# Reading an antibody interface with a MarR regulator

The target is a MarR family transcriptional regulator from Sebaldella termitidis: MLFINRNRYVMFAIKSLTLQLKRLLDESAANIEKDMTGIQAGIIAYINISSETGEVFQKDIEEEFNIRRSTATGILNSLEKNDMLKRESVSYDKRLKKLVLTEKSNLFCKKIRETLIADEKKLTENLTAEEIEFFLKIIAKMMKNIMY

The starting binder is an antibody Fv: VH: EVQLQESGPSLVKPSQTLSLTCSVTGDSITRRFVSWIRKFPGNKLEYMGYIVLFVLIFYHPSLKSRISITRDTSKNQHYLQLSSVTTEDTATYYCANANGDYWGEGTLVTVSA VL: DIVLTQSPATLSVTPGDSVSLSCRASQSVGKDLHWYQQKSHESPRLLIKYASERLSGIPSRFSGSGSGTDFTLSINSVETEDFGMYFCQQDKYWPDTFGGGTKLEIK

This is the structural model for those sequences.
């Protein structure tokens, strides 16, 4: 697809930035917890916050992170093996398993917060608050165009 | 086919939290992308906010300290919470889809002692 | 915030008259300007999107024009069902904003 990059397509610019961000976030997570990836850290953070207002299931991870079921299963199995989360039955449906963070994960969330603030500051260095807000608006419009 | 319906209390006391639910039927776009709008006495409309993703939520700047918009896609429901309400929050509250071509019927919420 | 100023505040007309409603933005919104109708005790109804694109099912007597800061909704030969409030709305910049409205009423 090298010839497509010459046309300055928004989609390939975003993909390139995403790959650089993945590297940055993987390093940030691994510096706190051995072998932790950025996506794993993101999932833990999502569960941490979302559990305050409701129960979180694997389906929610698939939707919020736009990943396939098999990918989500692999990530969640790895996190469970490493004592970062547990699956627990809910009283109203024995077939459903909610995702619950361990104390180890809660400690990780506390440590990673400062690093993520610094990473965001680095990413947005030399951008004005107005540029950031407009960029987020553009991202929302593009998501509305392609998300199902 | 696409339907949105607001539900919640019609009367709330000052300083309490207003909690509303929007129940959505229809396509997956409508189930994921809901906006909250309110209409004050005197016909002024205010776009309160919407959620695209957990990490991408838009709140009106004047409401940012008091508003929470969340969703439960498994239940096809979206939630609005507005804390520390005053009589100035008396309005008809609507939920609408992302394109604005489908609106709920609206629910009047009165804030009074 | 982008301020949308609608004028006139009220239009009193006889059915059959043709009217124009104005919406002026405090800065350019390009073509990201939409028109809604709201009748008494009803929810807002989207008529025109992107300044000039009439939605399916909206009568052809409704038309929109403009770009940047100056926008017009025109109603050719007003019918009795057209009376109510008309709002413009922009979604180029957050927060999305509405104009103050124009009331179309019978003379």
């Amino acid at each position: 697809m090298l010839f497509i990059n010459r046309n300055r397509y928004v989609m390939f610019a975003i993909k390139s930035l995403t790959l650089q961000l993945k590297r940055l976030l993987d390093e940030s997570a691994a510096n706190i917890e051995k072998d932790m990836t950025g996506i794993q850290a993101g999932i833990i953070a999502y569960i941490n916050i979302s559990s305050e207002t409701g129960e979180v299931f694997q389906k929610d991870i698939e939707e919020e992170f736009n990943i396939r079921r098999s990918t989500a299963t692999g990530i969640l199995n790895s996190l469970e093996k490493n004592d970062m989360l547990k699956r627990e039955s809910v009283s109203y449906d024995k077939r459903l398993k909610k995702l619950v963070l361990t104390e180890k994960s809660n400690l990780f969330c506390k440590k990673i917060r400062e690093t993520l603030i610094a990473d965001e500051k680095k990413l947005t260095e030399n951008l004005t608050a107005e540029e950031i807000e407009f960029f987020l608006k553009i991202i929302a419009k593009m998501m509305k165009n392609i998300m199902y | 086919e696409v339907q949105l319906q607001e539900s919640g209390p019609s009367l709330v006391k000052p300083s309490q939290t207003l909690s509303l639910t929007c129940s959505v039927t229809g396509d997956s776009i409508t189930r994921r992308f809901v906006s909250w709008i309110r209409k004050f006495p005197g016909n002024k409309l205010e776009y309160m906010g919407y959620i695209v993703l957990f990490v991408l939520i838009f709140y009106h700047p004047s409401l940012k300290s008091r508003i929470s918009i969340t969703r439960d896609t498994s239940k096809n429901q979206h939630y609005l919470q507005l804390s520390s309400v005053t009589t100035e929050d008396t309005a008809t509250y609507y939920c609408a889809n992302a394109n604005g071509d489908y609106w709920g019927e609206g629910t009047l919420v009165t804030v009074s002692a | 915030d982008i301020v949308l100023t609608q004028s006139p505040a009220t239009l009193s007309v006889t059915p059959g008259d043709s009217v124009s409603l104005s919406c002026r933005a405090s800065q350019s919104v390009g073509k990201d300007l939409h028109w809604y109708q709201q009748k008494s005790h009803e929810s807002p109804r989207l008529l025109i999107k992107y300044a000039s694109e009439r939605l399916s099912g909206i009568p052809s007597r409704f038309s929109g024009s403009g770009s940047g800061t100056d926008f017009t909704l025109s109603i050719n030969s007003v019918e009795t069902e057209d009376f109510g409030m008309y709002f413009c709305q922009q979604d180029k910049y957050w927060p999305d904003t509405f104009g103050g409205g124009t009331k179309l009423e019978i003379k």

Numbering is sequential along each chain. Antibody residues are marked heavy or light, and unmarked residues belong to the target. All structures and binding effects here, however plausible, are computed rather than measured.

The site is mostly helical. Heavy V52, L53, L56 and F58, in CDR-H2, cover a nonpolar patch formed by L136, I139, A140 and M143, with M147 and Y148 in the loop beyond. Alongside run three lysines: K137 pairs with light D96, K141 pairs with light D32, and K144 rests against heavy F33 and A98. Elsewhere, the acidic E63 and E64 meet heavy framework residues T73 and R71.

## Mutant 1

What happens with heavy S28V/light Y93R, in CDR-H1 and CDR-L3?

Result: Computed binding goes down sharply from the start. Heavy S28 has no lasting contact, whereas light Y93 lies against F134. A charged arginine may be a poor partner for that ring, but the mutant has no reliable pose to confirm this.

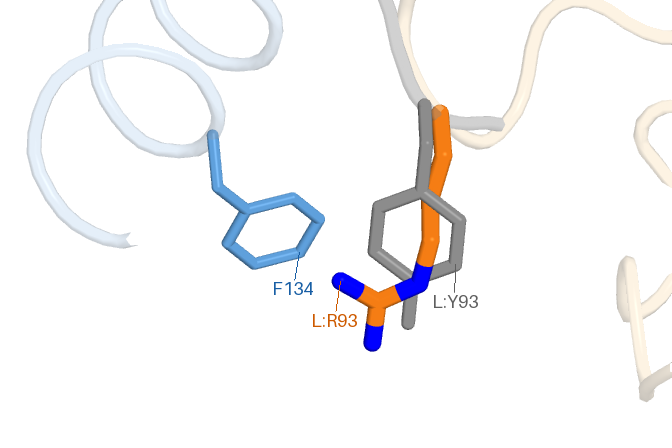
Light Y93R beside F134, with the old side chain gray, the new one orange and target residues blue. Dashes in these pictures mark polar contacts in a single prediction; the text goes by what most predictions agree on, which may be fewer bonds.

## Mutant 2

Heavy F33Y/F58Y adds a hydroxyl to one ring in CDR-H1 and another in CDR-H2. Does that matter?

Result: The mutant ranks worse than the start and cannot be placed with confidence. Heavy F33 originally touches K144 and M147, and heavy F58 covers L136, K137 and A140. Burying a hydroxyl without a partner could be costly at either position.

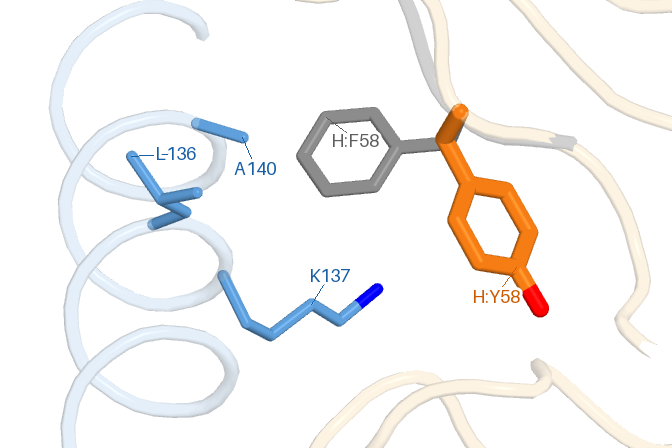
Heavy F58Y with L136, K137 and A140.

## Mutant 3

How does heavy S28N/heavy F33M/light Y93M fare, with a new amide and two rings exchanged for methionines?

Result: It is predicted to bind more tightly and becomes the current lead. Heavy M33 still meets K144 and M147, and light M93 still meets F134, so flexible nonpolar chains seem able to replace these rings. Heavy N28 takes over contact with Y148 from heavy I29, and heavy R31 gains a salt bridge to E63. This comparison cannot apportion the credit.

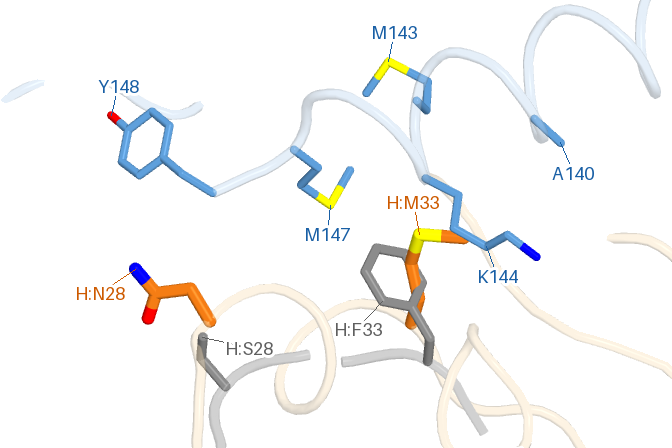
Heavy S28N/F33M with A140, M143, K144, M147 and Y148.

## Mutant 4

Heavy V55F/N99D adds a ring to CDR-H2 and an acid to CDR-H3. Which way does the prediction move?

Result: Computed binding goes up, and both mutations join the current lead. Where heavy N99 only brushes K144, the aspartate forms a salt bridge. Heavy F55 grazes G42 and F65, whereas the valine has no steady partner. The charge pair is the likelier explanation, though it is not tested alone.

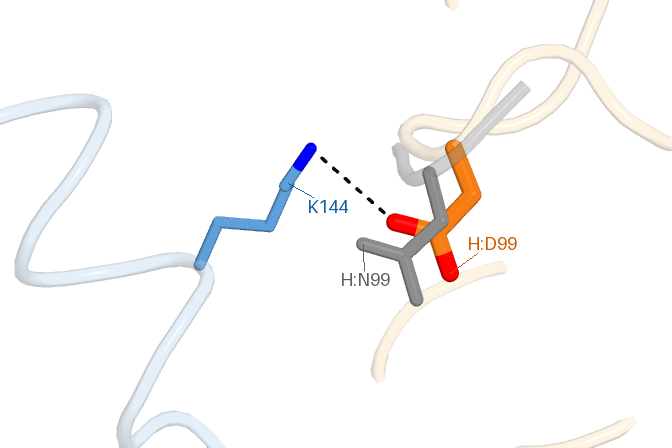
Heavy N99D beside K144.

## Mutant 5

What should we expect of heavy R31T/heavy L56N/light W94H, spread over CDR-H1, CDR-H2 and CDR-L3?

Result: It is far less likely to bind, by the model, and its pose is uncertain. In the current lead, heavy R31 pairs with E63, heavy L56 covers L136 and A140, and light W94 skims E133 and K137. Placing a polar amide on the nonpolar patch is one plausible cost.

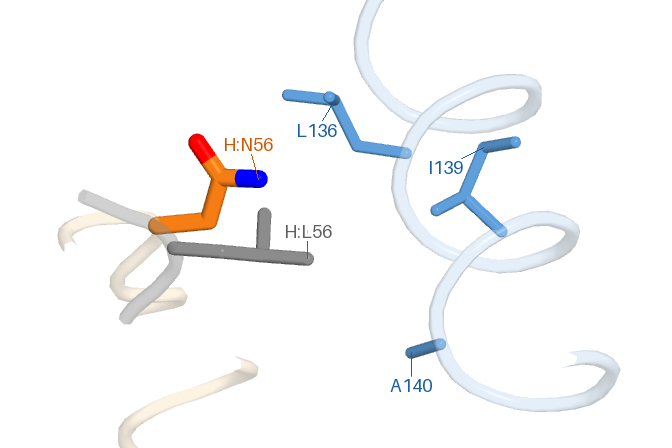
Heavy L56N with L136, I139 and A140.

## Mutant 6

Heavy L53F/F58L/D99E keeps each side chain's chemical class but changes its size. What follows?

Result: The mutant ranks far worse than the current lead. Heavy F53 keeps the contact with M143, but heavy L58 no longer reaches A140, and heavy E99 touches K144 without a salt bridge. Heavy Y50 loses its hydrogen bond to K137 and light M93 leaves F134, although heavy K64 gains a bridge to E133. Shape and reach appear to matter even when chemistry is conserved.

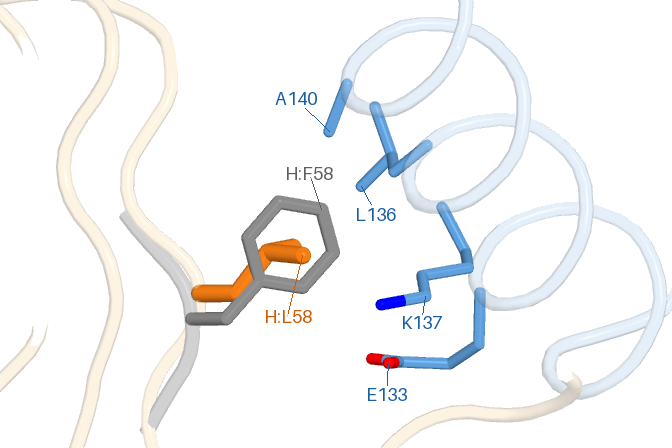
Heavy F58L with E133, L136, K137 and A140.

## Mutant 7

What about heavy F58P/D99N, which puts proline in CDR-H2 and restores the CDR-H3 amide?

Result: It is expected to be a much weaker binder, and no dependable pose emerges. It removes both the ring over L136, K137 and A140 and the charge facing K144. Either loss could matter, and proline may also distort the backbone.

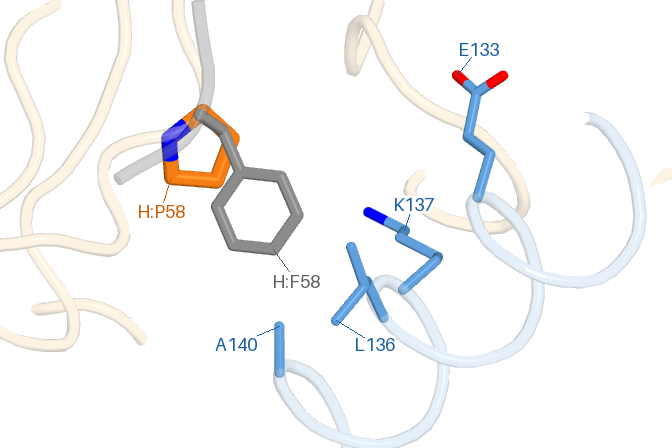
Heavy F58P with E133, L136, K137 and A140.

## Mutant 8

Heavy N28M/F58H brings methionine to CDR-H1 and a different ring to CDR-H2. How does it compare?

Result: Computed binding falls steeply, leaving the placement uncertain. Histidine is smaller and more polar than phenylalanine, so it may cover L136 and A140 poorly. Replacing heavy N28, which touches Y148, may also contribute.

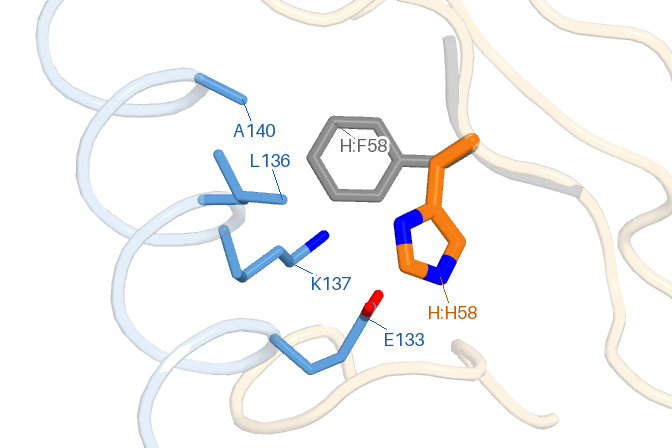
Heavy F58H, laid onto the earlier design's pose, with E133, L136, K137 and A140.

## Mutant 9

What if heavy N28S/light M93Y returns two positions to their starting residues?

Result: It ranks about the same, and the current lead is kept. Light Y93 meets F134 just as methionine does, while heavy S28 stays against Y148 and hydrogen-bonds to its backbone. Heavy R32 also bonds to that backbone and heavy F55 reaches Y46, but heavy R31 loses its bridge to E63. The tie suggests, without proving, that heavy F33M supplies much of the gain in mutant 3.

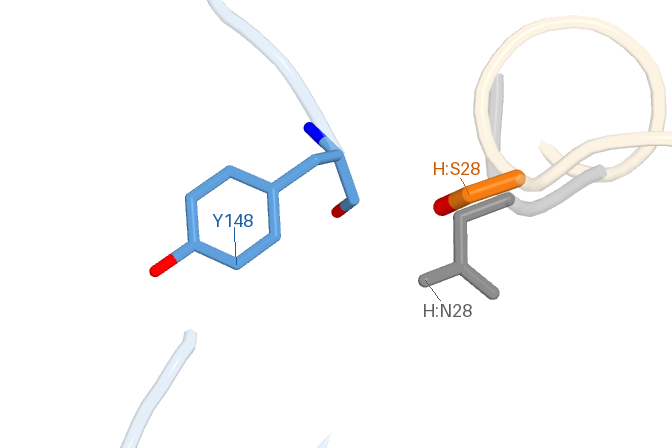
Heavy N28S beside Y148.

## Mutant 10

Heavy I29L/L56E swaps isomers in CDR-H1 and adds an acid to CDR-H2. What is the effect?

Result: The mutant is predicted to bind far more weakly, with no trustworthy pose. In the current lead, heavy I29 touches M147 and heavy L56 lies on L136 and A140. Burying a charge against the latter pair is probably more disruptive than moving a methyl branch.

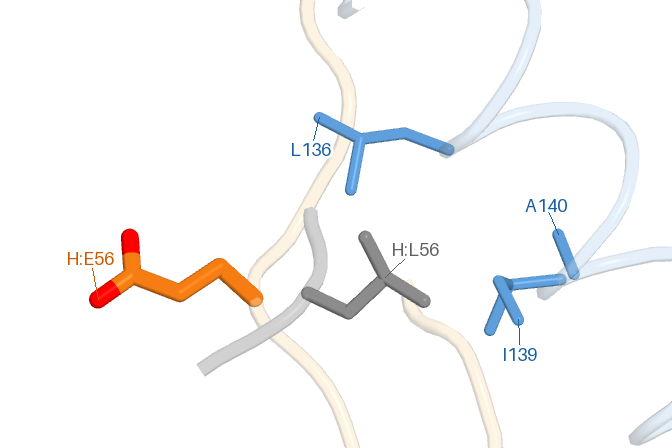
Heavy L56E, laid onto the earlier design's pose, with L136, I139 and A140.

## Mutant 11

Where would you rank heavy L53T/light K92R, with a smaller residue in CDR-H2 and a different base in CDR-L3?

Result: It ranks better and becomes the current lead. Heavy L53 sits against M143, while the threonine only brushes M143 and E64. Light R92, like the lysine, makes glancing contact with F134, K137 and K141. These contacts do not explain the gain.

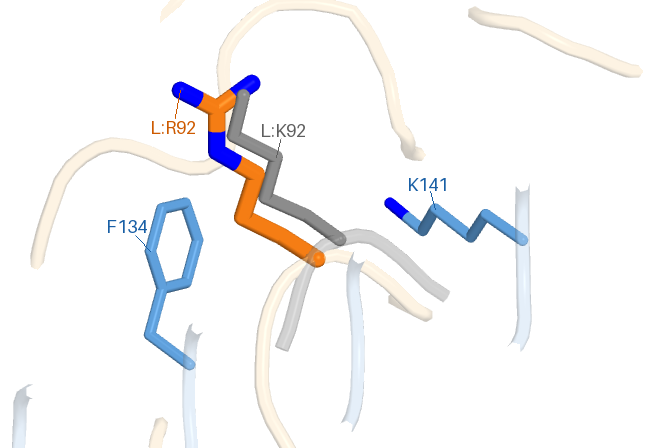
Light K92R with F134 and K141.

## Mutant 12

Heavy V52W/light D32E enlarges side chains in CDR-H2 and CDR-L1. How does the interface respond?

Result: Computed binding goes down. Light E32 preserves the bridge to K141. Heavy W52 keeps A140 but trades M143 for K144 and M147, while heavy M33 loses K144 and heavy R32 loses M147. The large ring may be displacing its neighbours. Light R92 gains a backbone hydrogen bond to K141 but also brings its positive charge near that lysine.

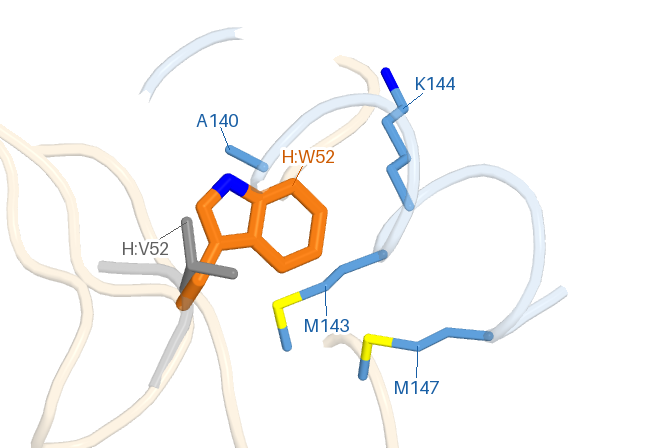
Heavy V52W with A140, M143, K144 and M147.

## Mutant 13

What comes of heavy R32S/F54G/D99S, which shortens a residue in each heavy CDR?

Result: It is expected to be a far weaker binder. Heavy S32 loses the arginine's salt bridge to E63, and heavy S99 loses the aspartate's to K144. Heavy G54 retains a backbone hydrogen bond to E64 but has no ring to lay against Y46, I49 and E64. All three losses plausibly contribute.

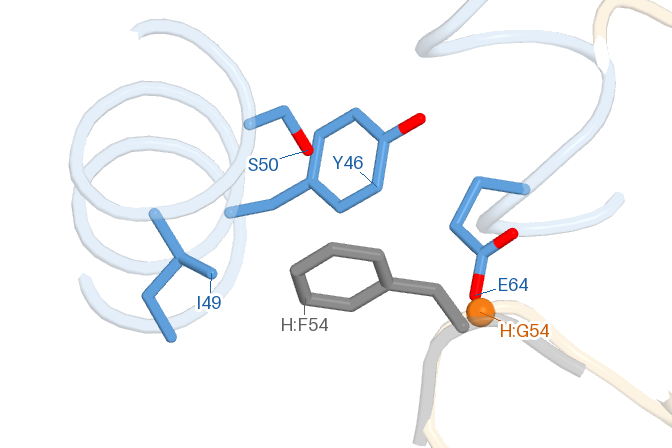
Heavy F54G with Y46, I49, S50 and E64.

## Mutant 14

Heavy L56P/light D32L/light D96Y adds a CDR-H2 proline and replaces acids in CDR-L1 and CDR-L3. What would you predict?

Result: By the model, it is much less likely to bind, and its position is unresolved. The acids that pair with K141 and K137 are gone, as is the leucine over L136 and A140. Charge pairing and nonpolar coverage probably both suffer.

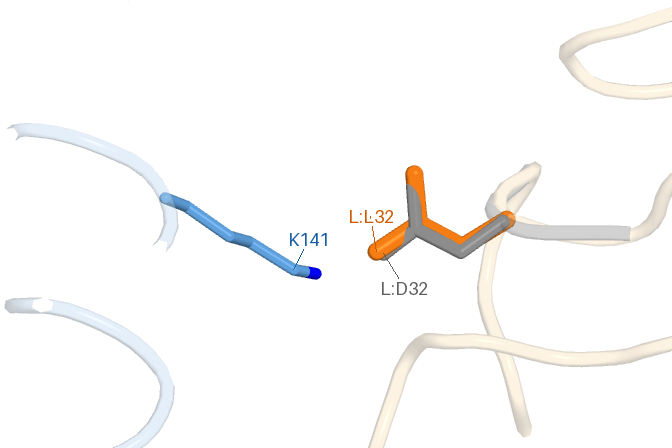
Light D32L, laid onto the earlier design's pose, beside K141.

## Mutant 15

How about heavy F54S/heavy L56W/light M93F, which redistributes aromatic rings in CDR-H2 and CDR-L3?

Result: It ranks far worse and yields no convincing pose. Serine is unlikely to cover Y46 and I49, and tryptophan may crowd L136 and A140. Light F93 is less suspect, since the similar tyrosine is tolerated beside F134.

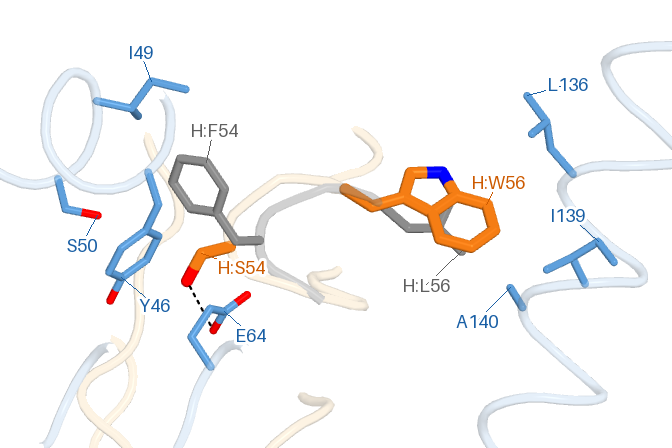
Heavy F54S/L56W with Y46, I49, S50, E64, L136, I139 and A140.

## Mutant 16

Heavy I29F/light D91H/light W94K adds a ring to CDR-H1 and makes CDR-L3 more positive. Which way does it go?

Result: Computed binding drops a long way. Heavy F29 settles against K144 and Y148 and light K94 bridges to E133, both replacing marginal contacts. However, the backbone hydrogen bond at light 91 moves from K141 to K137, heavy M33 and A98 leave K144, and heavy Y50 leaves A140. The new contacts seem to come at the expense of established ones.

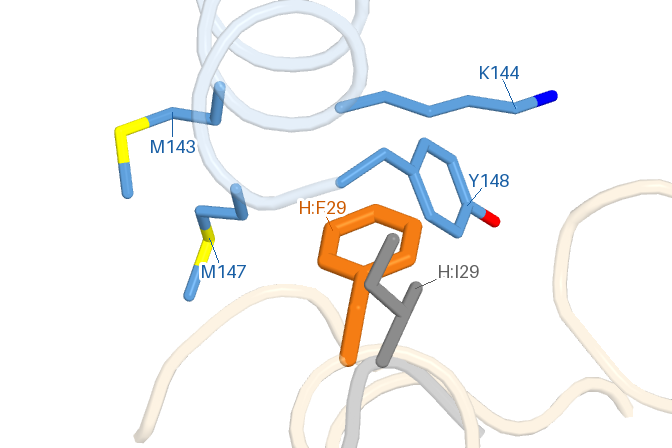
Heavy I29F with M143, K144, M147 and Y148.

## Mutant 17

What does heavy N28V/light W94D do, with valine in CDR-H1 and an acid in CDR-L3?

Result: It is predicted to bind more weakly. Light D94 forms a salt bridge with K137, which the tryptophan only skims, but also sits near the like-charged E133. Heavy Y50 loses its hydrogen bond to K137, heavy F58 slips off L136 and K137, and heavy V28 lacks the contact with Y148. These costs apparently outweigh the added bridge.

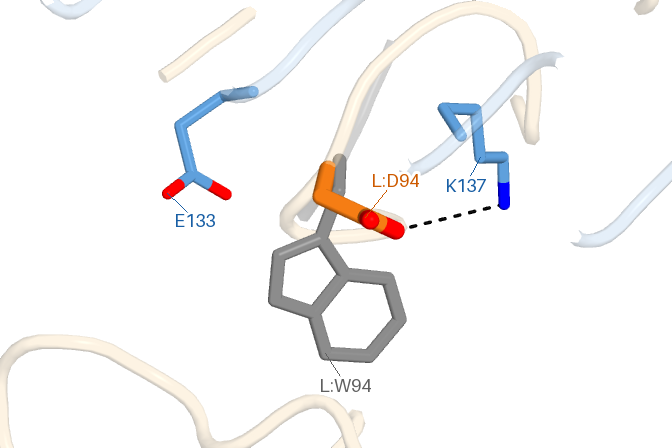
Light W94D with E133 and K137.

## What this target wants

The best design is mutant 11, which ranks far better than the start and carries heavy S28N/F33M/L53T/V55F/N99D and light K92R/Y93M.

Its sequence is: VH: EVQLQESGPSLVKPSQTLSLTCSVTGDNITRRMVSWIRKFPGNKLEYMGYIVTFFLIFYHPSLKSRISITRDTSKNQHYLQLSSVTTEDTATYYCANADGDYWGEGTLVTVSA VL: DIVLTQSPATLSVTPGDSVSLSCRASQSVGKDLHWYQQKSHESPRLLIKYASERLSGIPSRFSGSGSGTDFTLSINSVETEDFGMYFCQQDRMWPDTFGGGTKLEIK

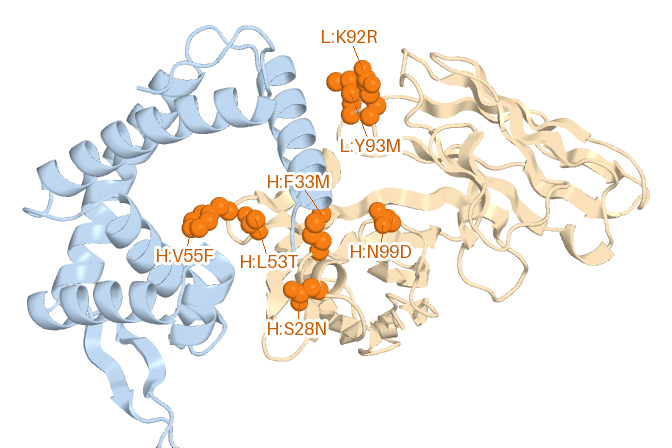
The whole final complex, with the target pale blue, the binder pale orange and side chains that differ from the start as orange spheres.

The predictions favor a well-fitted nonpolar CDR-H2. In the confidently modelled final interface, heavy V52, L56 and F58 together cover L136, A140 and M143, while heavy F54 lies on Y46 and I49 and heavy F55 on F65. Nearby, a flexible methionine at heavy 33 appears to suit K144 and M147.

They also favor an acid for each lysine: light D96 for K137, light D32 for K141 and heavy D99 for K144. Heavy Y50 and light D91 add hydrogen bonds, and heavy R32 and R71 pair with E63 and E64. There seems to be some freedom beside Y148, for asparagine or serine at heavy 28, and beside F134, for methionine or tyrosine at light 93.

The predictions disfavor every mutant that replaces heavy F54, L56 or F58, although each carries other mutations too. They likewise argue against a bulky ring at heavy 52, removing or lengthening the lysine-paired aspartates, and placing either charge at light 94. Judge each added contact by what happens to the packing around it.